Minibinder variants against a Scleractinia chitin-binding type-4 domain-containing protein

The target is a chitin-binding type-4 domain-containing protein from Scleractinia.

Target sequence: MIAEWKALCFIAILFAVTGQSVNSQASDCSNNWQKANTAPVCFGARDTQFGSFYLPSGGGLVGIKLVHRYGYVSCAVGHPQHWSFWGCGQHSSLSQEVNVVITTSDNKIILPPGQLMKKNRAGKWVRVPGYHSASKEIVLTTFSDPYPVLAGQQLRLWYGEDLQGHTEADNGGRVCCDVYAQFQT

Starting binder: QLMLGMNLEQLLEFFEAGHQEYIERVAAQAATASAAQRRFDEGVLEEMRGPIALARRALEKQRRRQ

Predicted complex (target, then binder):
């Protein structure tokens, strides 16, 4: 019993002294984001243009990270200032909002949490702390209990007004991004 | 971030740079791209021209008023 403890400590100390690292532990401790796409995941601001991606692991989903690759979307295509990566740019009432949501394959919203959604405007607009519609990346977190998922489960990335289908008449454009998932450890 | 503080000239330059970067990326991978990937990339490139045209038109209007 004591010898087993000393052996485990010696192994860790020996690797540190010899310059060898415990690669798996360092990787798990540092970031724990798992890529969920090979080809870029794309969505459009109208006409039911969601992007599909498939989770690399199962368990408790705690976050999705979106990293912009190319393209732009708008809720008001006639205004060049209203184009952005995740929302409606410099729109006077939406300049601090994003319009991206993650759903199940039957279009149930799982991120962002419903309490972040702007109640007095259709289209699933949200304020995501630390991010805006022109941020290079967006992190969507559950803030609550992790959401249970299965490895290989399809999720969908939407422009929120496209999911709603009612306020998208002036919408346009398409964004492609990389998607990363974070799971409860 | 950058986009949220830009004037019309800066927005046009930003959209043009992004469009050109994507063109170059597509060209660099043309030998390995599937037909479906090529059709998709052509669609994205076409949609990216929209903001460019809008920014140019808005800038022309601004210059005429000055």

All structures and outcomes here are computed rather than measured, so real binding may differ.

The first mutant, Q1F/P51F, is a large predicted loss against the starting binder, which serves as the initial template. Binder Q1, in the N-terminal loop, touches target H132 and makes a backbone hydrogen bond to it, while P51 in helix 2 lies against target W83. With both phenylalanines the binder cannot be placed reliably, and neither replacement can be blamed alone.

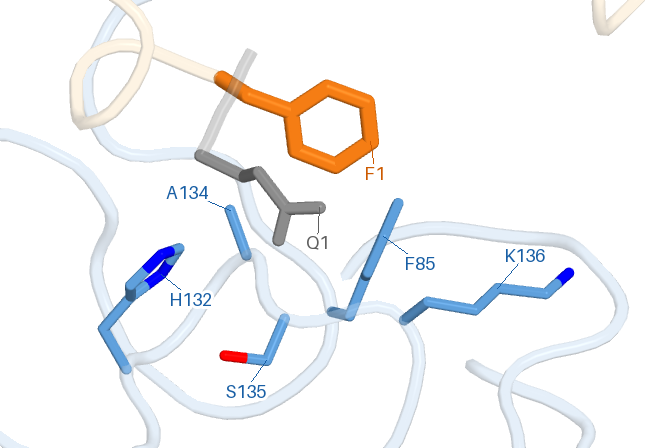
Q1F overlaid on the template's pose, with the old side chain gray, the new one orange and nearby target residues, including F85, H132 and A134, blue. Here and below, any dashes link polar atoms that lie close in one sampled model; the description keeps to bonds found in a majority of the models.

Q1T leaves the prediction essentially unchanged and is not kept. Threonine gives up the contact with target H132 and finds no steady partner, which suggests that this terminal contact contributes little.

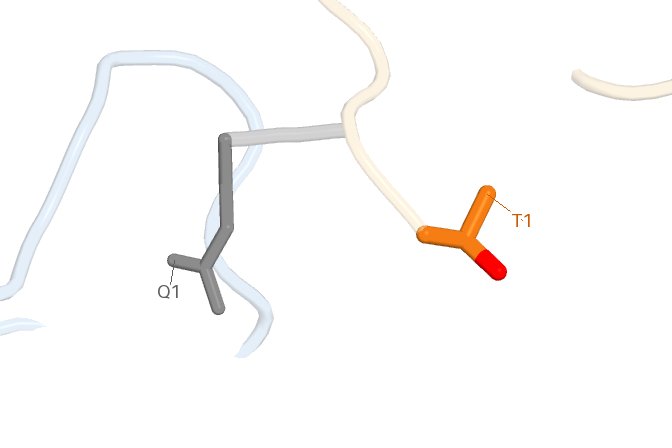
Q1T, with the old binder overlaid on the new pose and no target residue near enough to draw.

P51L brings a predicted gain and becomes the template. Leucine keeps the contact with target W83 and also reaches Y72, although binder M3 and L4 lose some contact with target Q90. It probably fits this aromatic surface better and, unlike proline, can donate a backbone hydrogen bond within its helix.

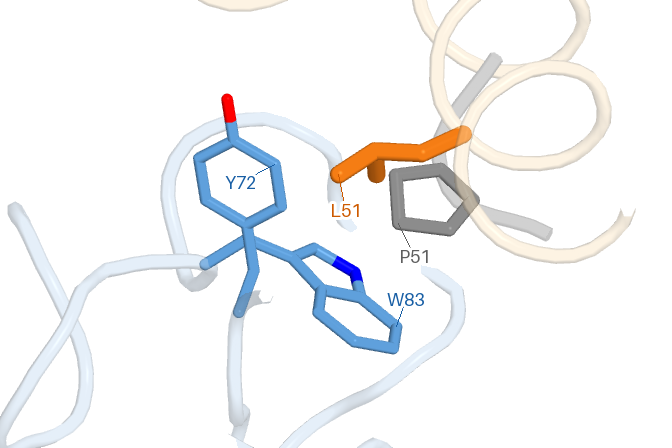
P51L beside target Y72 and W83.

With F15Q, the predicted loss is large. Binder F15 in helix 1 rests against target Y72, P80 and W83, and the mutant has no dependable pose. A polar amide is probably a poor substitute for a hydrophobic side chain among these rings.

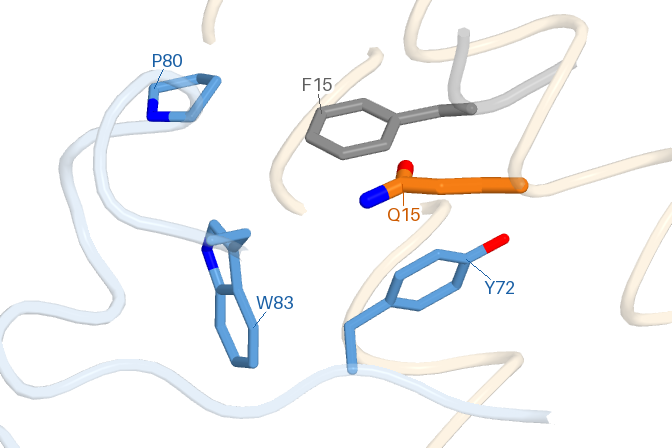
F15Q with target Y72, P80 and W83.

M3I/E47M also gives a large predicted loss. In the template, loop residue M3 touches target G89, H132 and A134, and E47 in helix 2 forms a salt bridge with target R174. Methionine cannot supply that charge, but with two replacements and no reliable pose, the cause remains uncertain.

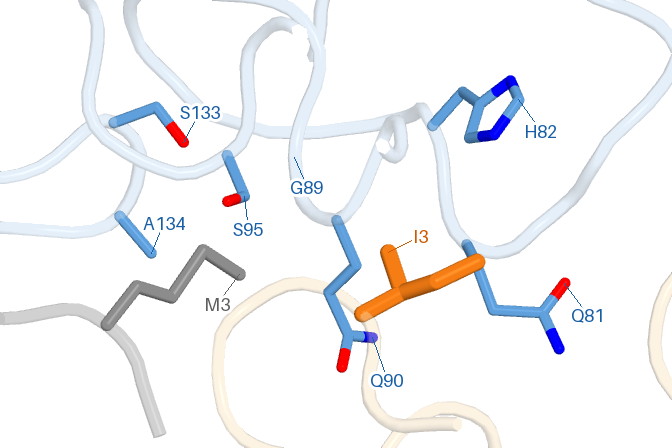
M3I overlaid on the template's pose near target G89, Q90 and A134.

L11A produces a large predicted loss. Binder L11 in helix 1 leans on target P80 and Q81. Alanine is presumably too short to reach them, though the mutant's placement is too uncertain to show this.

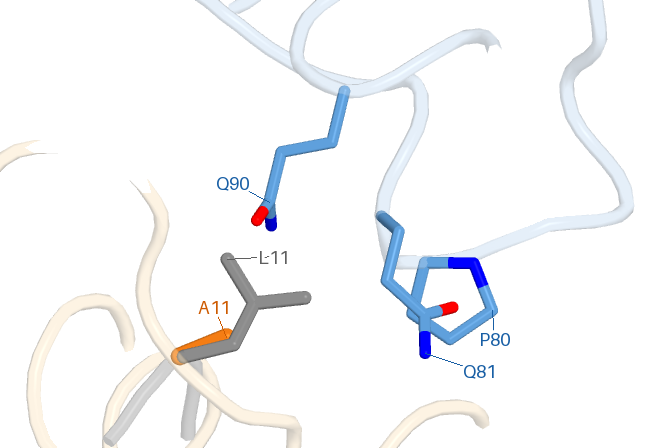
L11A overlaid on the template's pose near target P80, Q81 and Q90.

A large predicted loss follows L8S/E47F. Binder L8 in helix 1 touches target Q81 and E47 pairs with target R174, whereas the mutant settles into no clear binding mode. It removes both a hydrophobic side chain and a negative charge, and either could matter.

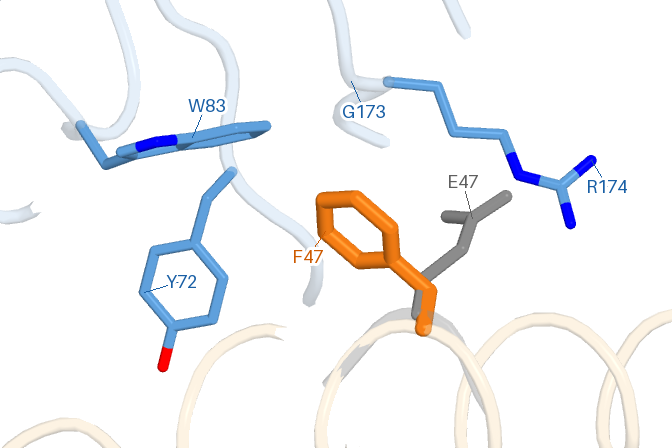
E47F overlaid on the template's pose near target Y72, W83, G173 and R174.

L8F on its own is a large predicted loss. No trustworthy pose shows what becomes of the leucine's contact with target Q81. Since phenylalanine is also hydrophobic, size or shape seems to count here.

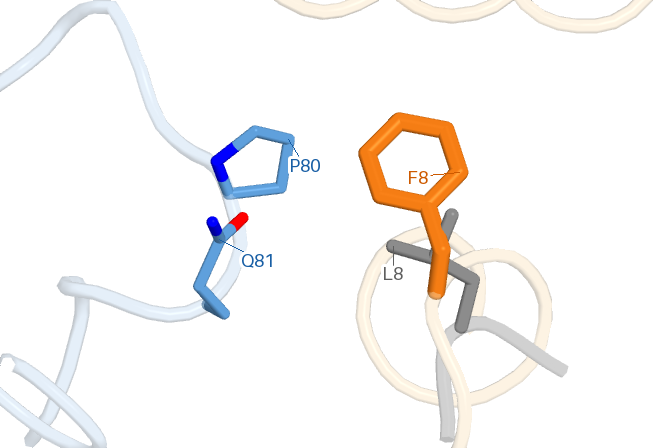
L8F beside target P80 and Q81.

For M3L/F15Q, the prediction is again a large loss. Binder M3 contacts target G89, H132 and A134, and F15 contacts target Y72, P80 and W83, but the mutant cannot be positioned with confidence. F15Q alone already does this, so the result says little about leucine at position 3.

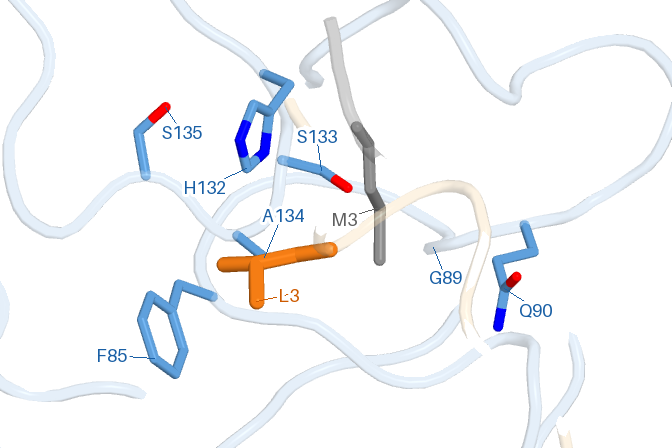
M3L overlaid on the template's pose near target F85, G89, H132 and A134.

Y22T yields a large predicted gain and joins P51L in the template. Both the old and new side chains at this helix 1 position touch target Y70. With threonine, binder Q29 and D41 also hydrogen-bond to Y70, and M3 regains its backbone hydrogen bond to target Q90. The smaller residue may let both helices settle around Y70.

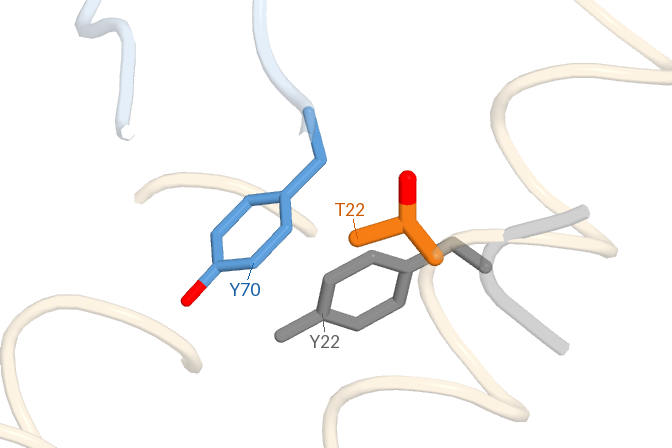
Y22T beside target Y70.

M48H results in a large predicted loss. Histidine, in helix 2, touches target Y72 as methionine does, and binder V44 gains contact with target Y70. However, binder F14 leaves Y72, and the hydrogen bonds from Q29 and D41 to Y70 disappear. The rigid ring may disturb the fit around both tyrosines.

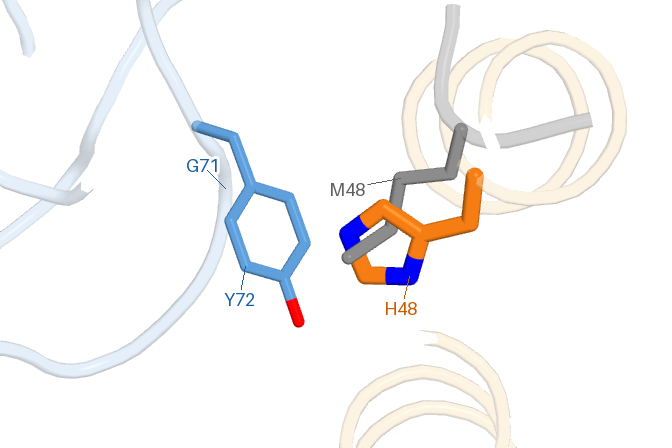
M48H with target G71 and Y72.

E47D/M48E is a predicted gain, and both replacements enter the template. Aspartate preserves the salt bridge with target R174 and the hydrogen bond to its backbone. Glutamate at 48 still lies against target Y72 and adds a hydrogen bond to the backbone of G71. Elsewhere, binder R25 bonds to the backbone of target R69, the backbone of binder G43 bonds to R174, and binder V44 meets target Y70. The added polar contacts plausibly explain the gain, but neither replacement is isolated here.

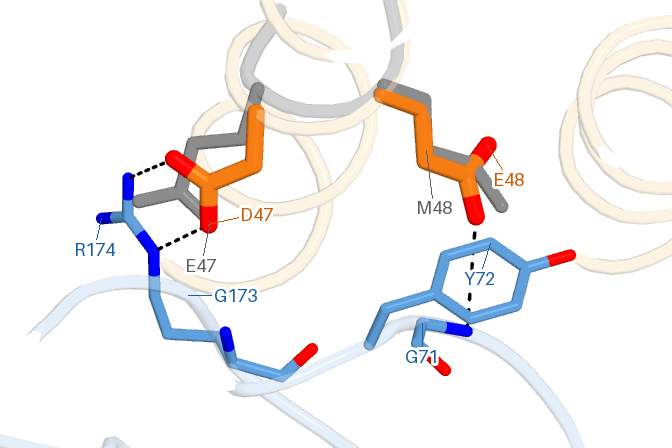
E47D/M48E with target G71, Y72, G173 and R174.

R25E/A55T makes no appreciable predicted difference, so the template stays. In helix 1, glutamate turns a like-charge pairing with target R69 into a salt bridge, but gives up the arginine's hydrogen bond to the R69 backbone. In helix 2, threonine touches target P80 as alanine does. Binder Q29 gains target P40 while binder L51 loses P80, and these exchanges may cancel.

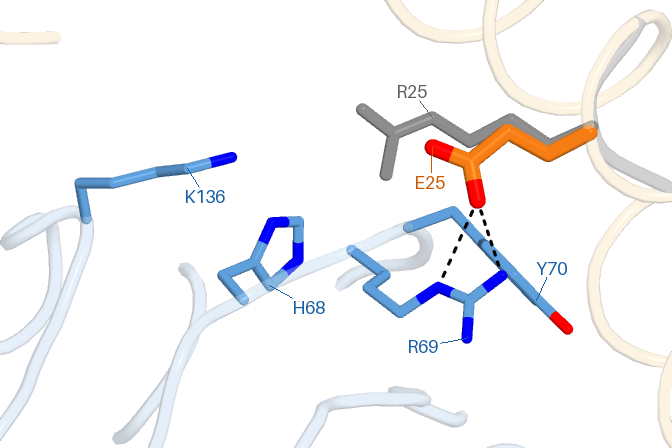
R25E with target H68, R69, Y70 and K136.

D47R causes a large predicted loss. Binder D47 touches target G173 and pairs with R174, and the mutant has no credible pose. Arginine would put a bulky positive group beside another, so repulsion and the broken salt bridge are likely causes.

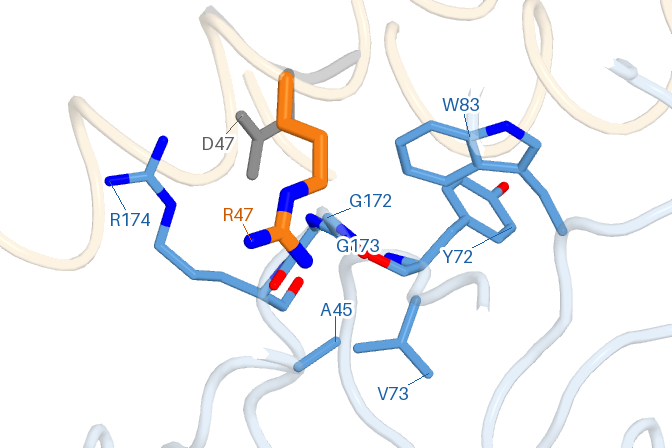
D47R overlaid on the template's pose near target Y72, G173 and R174.

The prediction for M3Q/E48M is level with the template, and neither replacement is kept. Binder M3 lies against target Y72, S84, F85 and A134, whereas glutamine only grazes Q90. Binder L2 takes over S84, F85 and A134, perhaps compensating. Methionine at 48 retains target Y72 without the hydrogen bond to G71, suggesting that this bond is dispensable.

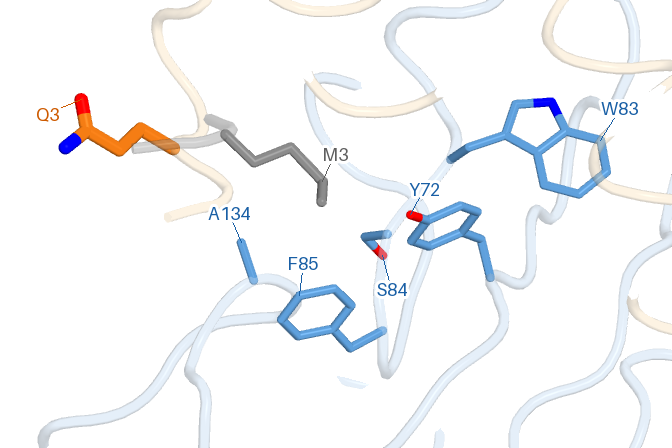
M3Q with target Y72, W83, S84, F85 and A134.

F15L is predicted to be about neutral and is not adopted. Leucine keeps the contact with target Y72. Binder M6 gains a backbone hydrogen bond to target Q81 and L11 reaches target P80, while M3 loses its bond to target Q90. Set beside F15Q on an earlier template, this suggests that position 15 needs hydrophobic character more than an aromatic ring.

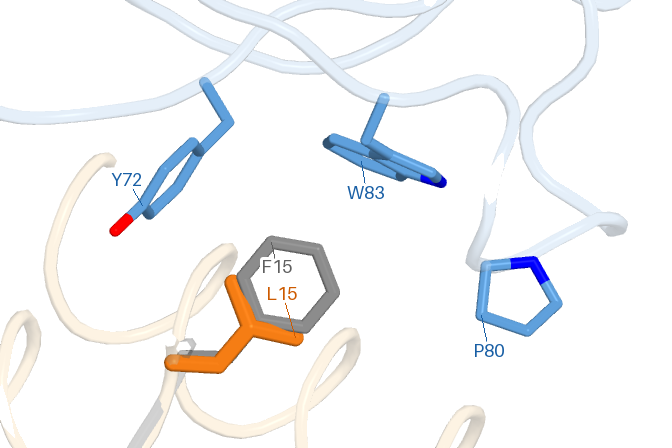
F15L with target Y72, P80 and W83.

The best design overall carries Y22T/E47D/M48E/P51L, a large predicted gain over the start with a confidently modelled interface.

Final binder: QLMLGMNLEQLLEFFEAGHQETIERVAAQAATASAAQRRFDEGVLEDERGLIALARRALEKQRRRQ

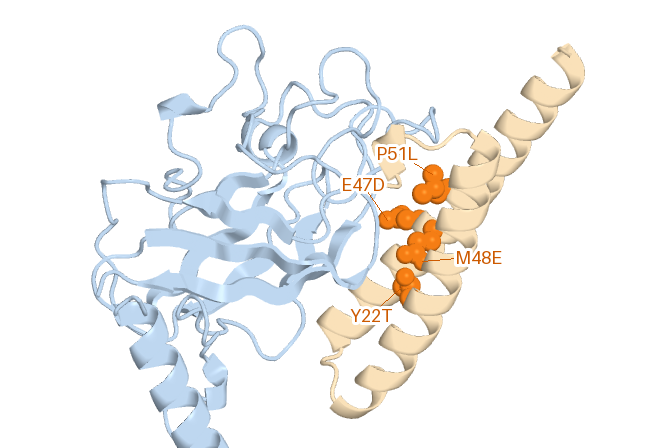
The final complex, with the target pale blue, the binder pale orange and the side chains that differ from the start as orange spheres.

The predictions favor a binder that covers target Y72, P80, Q81 and W83 with well-fitted hydrophobic side chains: leucine at binder positions 8, 11 and 51, and phenylalanine or leucine at 15. Beside target Y70 they prefer threonine to tyrosine at 22, with binder Q29 and D41 supplying hydrogen bonds. Opposite target R174 they favor an acidic residue at 47, as every mutant without one is a large predicted loss. A flexible glutamate or methionine suits position 48 against target Y72. Binder positions 1, 3, 25 and 55 each accept a replacement with little predicted effect, though the last three are tested only in pairs.

The predictions argue against proline at 51, phenylalanine at 8, alanine at 11, glutamine at 15, histidine at 48 and a positive charge at 47.